# Reshaping a nanobody against a Sediminibacterium DUF5606 protein

The target is a DUF5606 domain-containing protein from Sediminibacterium, and the sequence used here may be just one domain of it. The site in question spans short strands, helices and the loops around them. All the structures and binding effects below are computed, so however plausible they look, none has been measured.

Target sequence: MEYNKLISVTGMSGLFEMVSSKNDGAIVKSLEDNSTKFVSSRVHNFSHLESIEVYTIRENVNLADVFKAMEASTEALPAEKDPAATKAYFQKVFPDMDFDRVYASDMKKMVKWFRILKANNVKIELTEAPEEAE

Starting nanobody (VHH): QVQLQESGGGLVQAGGSLRLSCAASGNGRRIHYMGWYRQAPGKERELVAGIYPLGLINYADSVKGRFTISRDNAKNTVYLQMNSLKPEDTAVYYCAVPWGRRPSSGEGTYYWGQGTQVTVSS

Modelled complex:
Amino acid sequence: MEYNKLISVTGMSGLFEMVSSKNDGAIVKSLEDNSTKFVSSRVHNFSHLESIEVYTIRENVNLADVFKAMEASTEALPAEKDPAATKAYFQKVFPDMDFDRVYASDMKKMVKWFRILKANNVKIELTEAPEEAE
Amino acid sequence: QVQLQESGGGLVQAGGSLRLSCAASGNGRRIHYMGWYRQAPGKERELVAGIYPLGLINYADSVKGRFTISRDNAKNTVYLQMNSLKPEDTAVYYCAVPWGRRPSSGEGTYYWGQGTQVTVSS
Repeated sequence: MEYNKLISVTGMSGLFEMVSSKNDGAIVKSLEDNSTKFVSSRVHNFSHLESIEVYTIRENVNLADVFKAMEASTEALPAEKDPAATKAYFQKVFPDMDFDRVYASDMKKMVKWFRILKANNVKIELTEAPEEAE
Repeated sequence: QVQLQESGGGLVQAGGSLRLSCAASGNGRRIHYMGWYRQAPGKERELVAGIYPLGLINYADSVKGRFTISRDNAKNTVYLQMNSLKPEDTAVYYCAVPWGRRPSSGEGTYYWGQGTQVTVSS
């Protein structure tokens, strides 16, 4: 399963892969339970994971960089629903994160998504756009 | 960092057609979603049509059946074929690429083109 195919969907928990598209919607597959469903693109926004960024005390970084730091860390993954635990975790694992601008809901999502990625053995790597030749 | 260049706008009579294009460059990374937005004088910018890499498309209700969005993924270029144009379609049309969205979704940065004027005379 490739990182560049993974999406989040507004109003829906977890991570999905877009399987196919049809008039004004898509069939998505949940990485949590492998169920499929039709999701209207008129009601929901789809966000590819590799387009998501995280605020730091310097430049924003790609979410993939945060996940790679989490993979490299020996710190135990916290319960995602505990804001104090998630903040303490990222303070150790990614200290350049801007904790004034990164919301508790962002940290909760990052922990939950990381757990899903590991359960599905997803390799975290970014896809580059090909150079266009005239 | 992403540059967007729109073209294809102009003046057309009601019932006519125009084809807009937007080329994206400068990012170095694959662009997933590309969209067309429009803004009429004194109104807020609104979505017209958007397209994802696998061909998932969404349209505003006001243009559905008249406008067709398509893309060339190799060129990072999106097109908007506008048929059966009406005076209320008169607006500046912008192409946009959302980037840097935060994990909580619904927020983030958009890169916008300079816009192309579409004027539909009655």

Residues are numbered sequentially along each chain, with no antibody numbering scheme. Every swap is in the binder, and each variant is built on the current lead and compared with it. The first lead is the starting nanobody, which has no reliably modelled position on the target.

## Across the three CDRs

The Arg29Lys/Tyr52Gln/Ser104Ala/Glu107Asp variant is predicted to be a worse binder than the current lead. It keeps the charges at 29 in CDR1 and 107 in CDR3, while removing an aromatic ring from CDR2 and a hydroxyl from CDR3. Neither design docks convincingly, so there are no contacts to explain the drop.

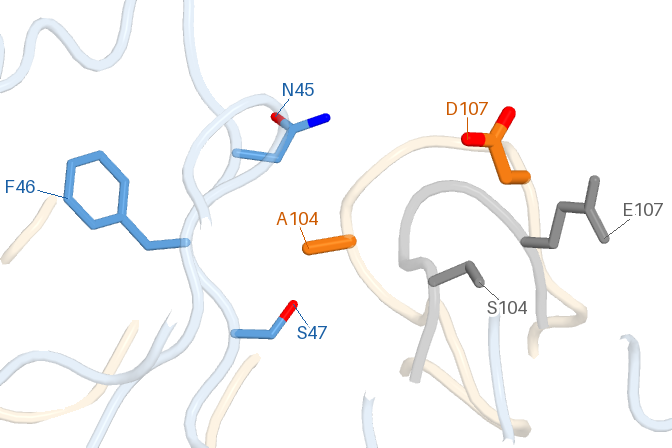
Ser104Ala/Glu107Asp near target Asn45, Phe46 and Ser47, with the old binder overlaid on the new pose, old side chains in gray, new ones in orange and target residues in blue. Throughout, dashed lines are the polar contacts of just the one model drawn; some don't hold up in repeat predictions, and the text doesn't count them.

The computed outcome for Arg29Tyr/Leu56Thr, against the current lead, is a loss. CDR1 trades a positive charge for a ring, and CDR2 trades a hydrophobic side chain for a smaller polar one. The pose remains uncertain, leaving the cause open.

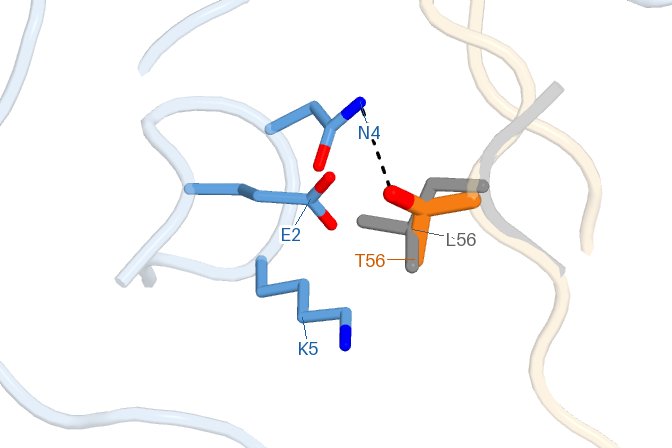
Leu56Thr near target Glu2, Asn4 and Lys5, with the old binder overlaid on the new pose.

Consider Tyr52Asn/Ile57Thr/Ser105Tyr. Relative to the current lead, predicted affinity is lowered. CDR2 becomes more polar and CDR3 gains bulk, but no dependable interface emerges to show which change matters.

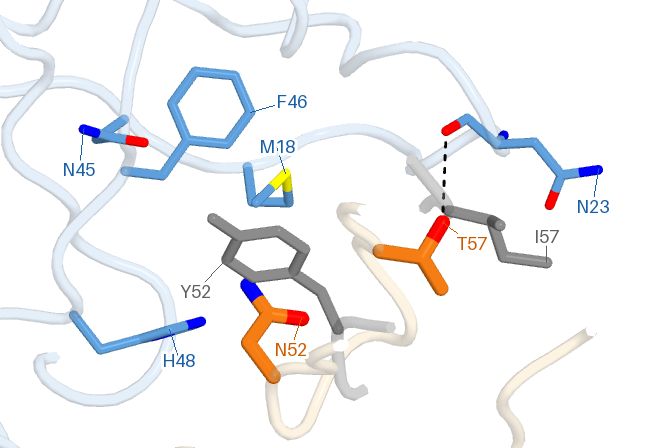
Tyr52Asn/Ile57Thr with target Met18, Asn23, Asn45, Phe46 and His48.

Arg29Asn/Arg102Lys/Pro103Asp/Glu107Gly makes a worse binder than the current lead in the model. Removing a proline and adding a glycine could loosen CDR3, though without a trustworthy pose that is only a guess.

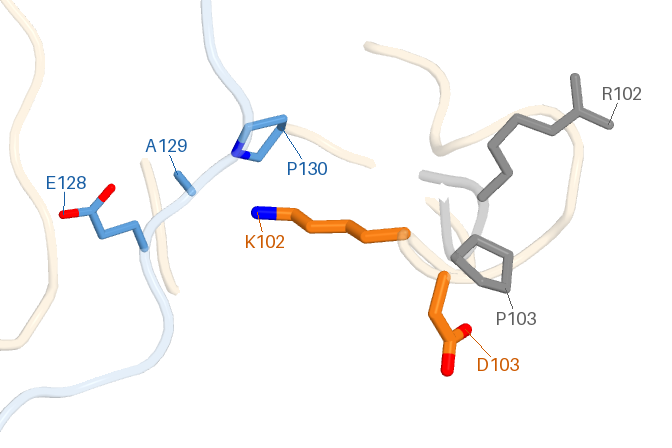
Arg102Lys/Pro103Asp near target Glu128, Ala129 and Pro130, with the old binder overlaid on the new pose.

For Arg29Lys/Ser105Pro, the predicted result is a loss against the current lead. The first swap is conservative, while the second restricts the CDR3 backbone. Again the binder has no settled placement to interpret.

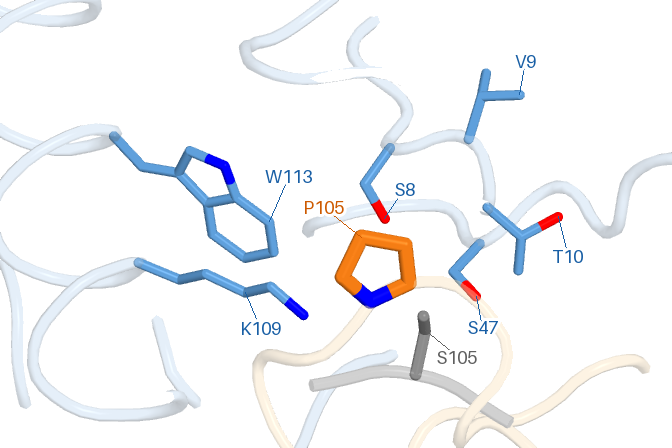
Ser105Pro with target Ser8, Val9, Thr10, Ser47, Lys109 and Trp113.

Take Arg29Tyr/Arg30Leu/Leu56Thr. Its computed affinity falls below that of the current lead. This repeats an earlier pair of swaps and also removes the neighbouring CDR1 arginine, with the docking still unresolved.

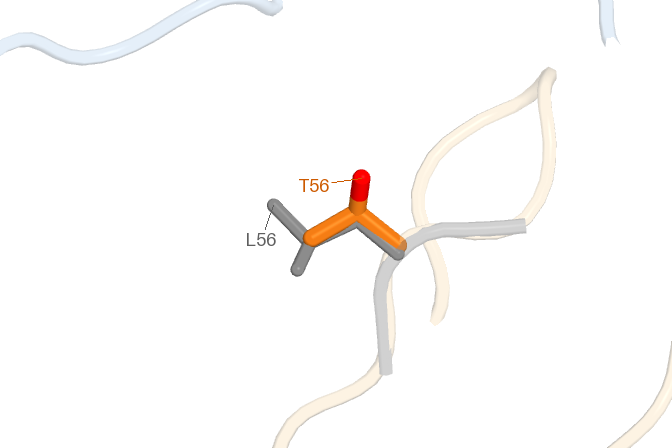
Leu56Thr with the old binder overlaid on the new pose, and no target residue near enough to draw.

The Arg30Gly/Tyr52Arg variant is predicted to bind about as well as the current lead. In effect, a positive charge moves from CDR1 to CDR2. A tie between two poorly placed binders says little about either position.

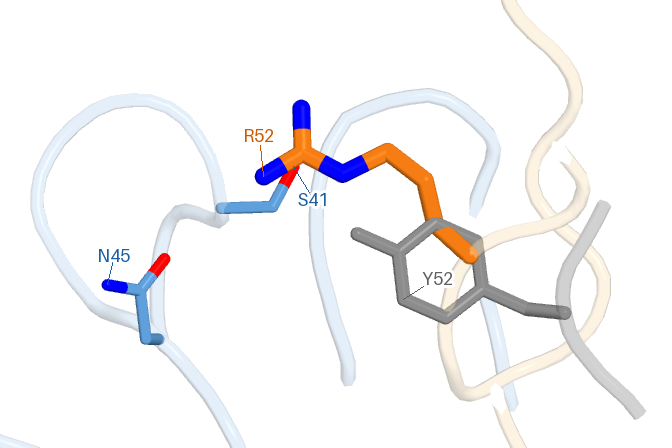
Tyr52Arg near target Ser41 and Asn45, with the old binder overlaid on the new pose.

The modelled outcome for Arg30Ser/Pro53Ala/Gly100Ser/Arg101Gly is roughly a wash against the current lead. Shedding two arginines and a proline does not produce a clear pose. None of the swaps so far is carried forward.

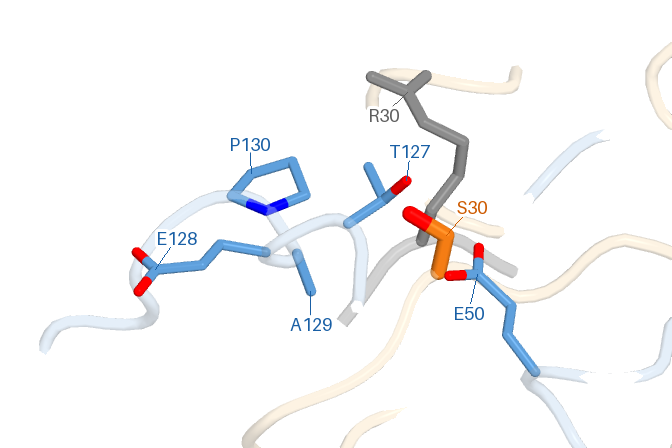
Arg30Ser with target Glu50 and the stretch from Thr127 to Pro130.

## CDR2 and the strands around target Met18

Consider Leu56Ile/Ile57Thr/Gly100Lys/Glu107Asp. Predicted affinity is raised relative to the current lead, and all four swaps are carried forward. There is now a credible pose. Binder Ile56 rests against target Met18 and Ser21, where a branched hydrophobic side chain should suit the greasy methionine. In CDR3, Lys100 lies against target Ile52 and forms a backbone-to-backbone hydrogen bond with target Glu53.

Binder Thr57 and Asp107 make no lasting contact, and both have already appeared in losing combinations. That makes Ile56 and Lys100 the more tempting explanations, but no variant separates them from the rest.

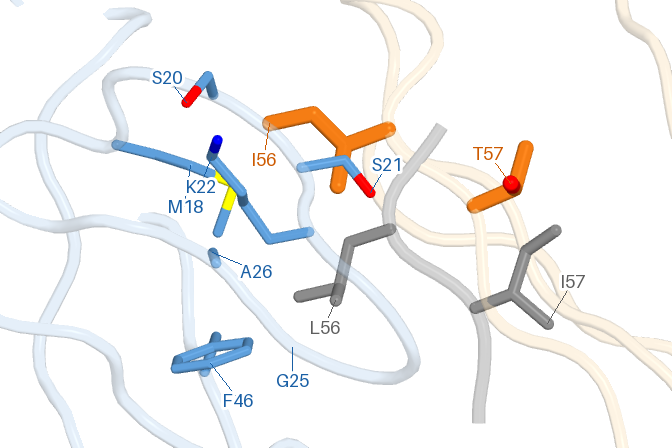
Leu56Ile/Ile57Thr with target Met18, Ser21, Gly25, Ala26 and Phe46.

## CDR3 and the helix around target Asp106

The Tyr52Met/Arg102Lys/Ser104Tyr variant is predicted to be a far worse binder than the current lead. The pose is no longer reliable, and all three replaced residues have jobs in the lead. Binder Tyr52 sits against the rings of target Phe46 and His48. Binder Arg102 forms a salt bridge with target Asp106, leans on target Tyr103, and hydrogen-bonds to the backbone at target Glu53 and Arg101. Binder Ser104 hydrogen-bonds to target Ser105 and Asp106 and touches target Lys109.

Methionine lacks the flat ring, lysine offers fewer hydrogen-bonding options than arginine, and tyrosine is much bulkier than serine. Any of these could contribute.

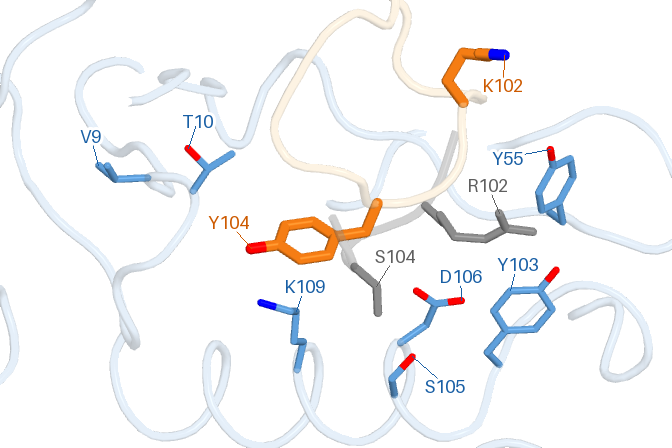
Ser104Tyr/Arg102Lys overlaid on the earlier design's pose, with target Tyr55, Tyr103, Ser105, Asp106 and Lys109.

The computed outcome for Arg29Asp/Pro103Tyr/Ser105Arg is a large loss against the current lead. Here too the docking becomes uncertain. In the lead, binder Arg29 lies against target Leu126, and binder Ser105 only grazes target Thr10. Binder Pro103 is more enclosed, nestling among target Ile52, Asp106, Lys109, Met110 and Trp113. Tyrosine may be too large for that partly hydrophobic pocket, although the charge changes at 29 and 105 could also be responsible.

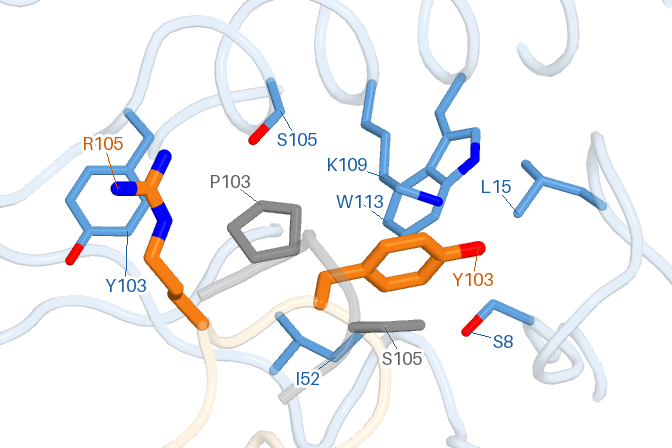
Pro103Tyr/Ser105Arg overlaid on the earlier design's pose, with target Ile52, Tyr103, Ser105, Lys109 and Trp113.

Now take Arg30Lys/Ser104Glu. Relative to the current lead, expected affinity drops sharply. No dependable pose survives. Binder Arg30 touches target Thr127 in the lead, and lysine preserves its charge. The more drastic swap replaces the serine that hydrogen-bonds to target Asp106 with another acid. Repulsion is a reasonable inference, though the two swaps are not tested separately.

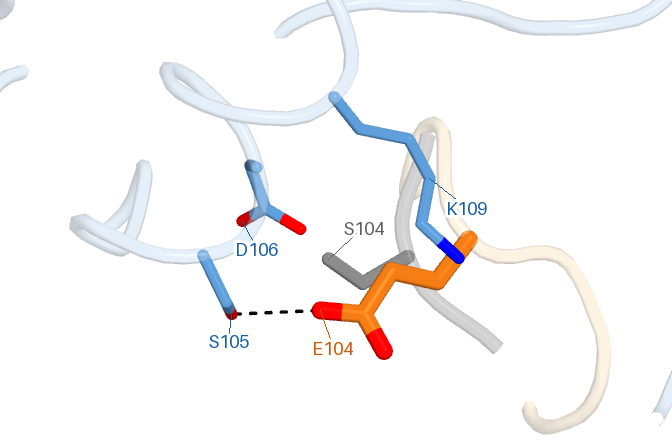
Ser104Glu with target Ser105, Asp106 and Lys109.

Thr57Asp/Pro103Ser/Ser105Pro gives a much worse binder than the current lead, according to the prediction. This variant also fails to settle on the target. Binder positions 57 and 105 have little or no contact to lose, whereas a small polar serine at 103 would probably fill the pocket by target Met110 and Trp113 poorly. The new charge at 57 or the backbone restraint at 105 may also play a part.

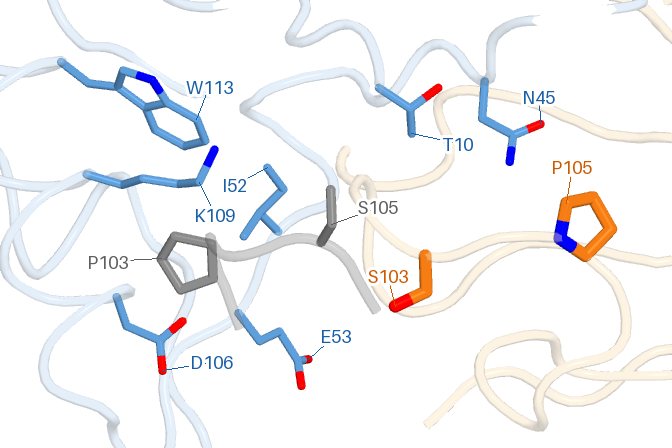
Pro103Ser/Ser105Pro overlaid on the earlier design's pose, with target Thr10, Ile52, Asp106, Lys109 and Trp113.

## CDR1, CDR3 and the strand around target His48

For His32Asn/Ser104Arg, the predicted outcome against the current lead is a large gain, and both swaps are kept. Binder His32 touches target His48 and Glu50 and hydrogen-bonds to the latter. Asn32 instead hydrogen-bonds to the backbone of target Phe46 and His48 and rests on Ser47. An amide can both donate and accept hydrogen bonds, which suits an exposed strand edge. Nearby, binder Arg30 now lies against target Glu50 and Ser51 and forms a salt bridge with Glu50.

Binder Arg104 gives up the serine's hydrogen bonds and keeps only contact with target Lys109. Binder Trp99 loses its contact with target Glu53, and Lys100 lets go of target Ile52 and Glu53. Those interactions are evidently dispensable in this combination. The new contacts point toward CDR1 as the source of the gain, but neither swap is isolated.

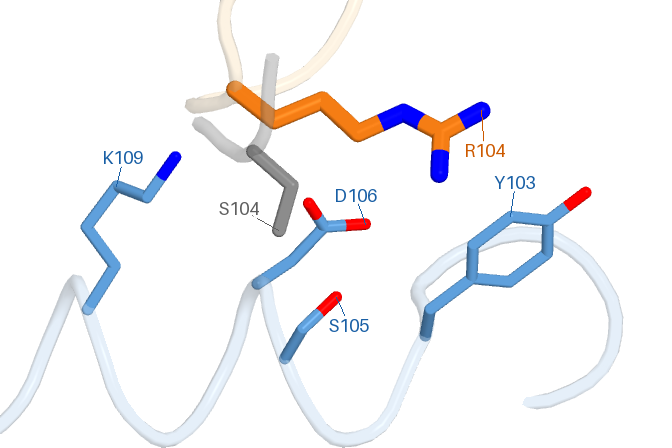
Ser104Arg with target Tyr103, Ser105, Asp106 and Lys109.

## CDR3 and the pocket by target Trp113

Consider Arg102Gly/Pro103Val/Ser105Asp. Computed affinity rises relative to the current lead, so these swaps are kept too. In the lead, binder Pro103 touches target Asp106 and Trp113, and its backbone hydrogen-bonds to target Lys109. Val103 packs against all of these and also reaches target Ile52, Leu63 and Met110. Given the losing variants with tyrosine and serine here, a compact hydrophobic side chain looks like the best fit.

Binder Arg102, which by now rests on target Tyr55 and Tyr103 and hydrogen-bonds to the latter, becomes a glycine that just brushes target Ile52 and Glu53. Its flexibility may help the valine settle. Binder Asp105 skims target Thr10, Asn45 and Ser47, where the serine has no steady contact.

Elsewhere, binder Arg104 now reaches target Asp106 and hydrogen-bonds to the backbone of target Arg101. Binder Tyr59 trades contact with target Asn23 for a hydrogen bond from its own backbone to target Arg42. The credit belongs to the three swaps together.

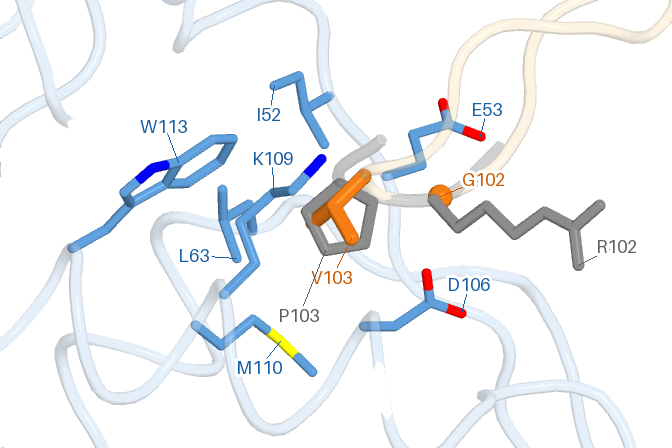
Pro103Val/Arg102Gly with target Ile52, Glu53, Leu63, Asp106, Lys109, Met110 and Trp113.

## The whole interface

The best design overall carries His32Asn/Leu56Ile/Ile57Thr/Gly100Lys/Arg102Gly/Pro103Val/Ser104Arg/Ser105Asp/Glu107Asp. It is predicted to bind far better than the starting nanobody, and its interface is modelled with confidence.

Final sequence: QVQLQESGGGLVQAGGSLRLSCAASGNGRRINYMGWYRQAPGKERELVAGIYPLGITNYADSVKGRFTISRDNAKNTVYLQMNSLKPEDTAVYYCAVPWKRGVRDGDGTYYWGQGTQVTVSS

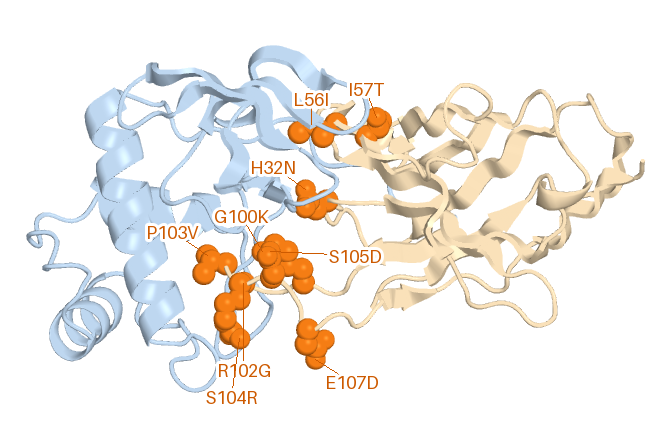
The whole final complex, with the target pale blue, the binder pale orange and the side chains that differ from the start shown as orange spheres.

The predictions favor two hydrophobic anchors on the binder: a compact valine at 103 in the pocket lined by target Ile52, Leu63, Met110 and Trp113, and an isoleucine at 56 against target Met18, Ala26 and Phe46. The target's strand from Phe46 to His48 takes backbone hydrogen bonds from binder Asn32 and Tyr52, with binder Pro53 and Leu54 covering His48.

The target's acids suit positive partners. In the final model, binder Arg29, Arg30, Arg104 and framework Lys64 form salt bridges with target Glu53, Glu50, Asp106 and Asp24, respectively. At the rim, binder Thr57 hydrogen-bonds to target Asn23, and framework Asp61 pairs with target Arg42.

With the caveat that every swap is tested alongside others, the predictions argue against a bulky or polar residue at binder position 103, an acid at 104 beside target Asp106, and giving up the aromatic ring at 52.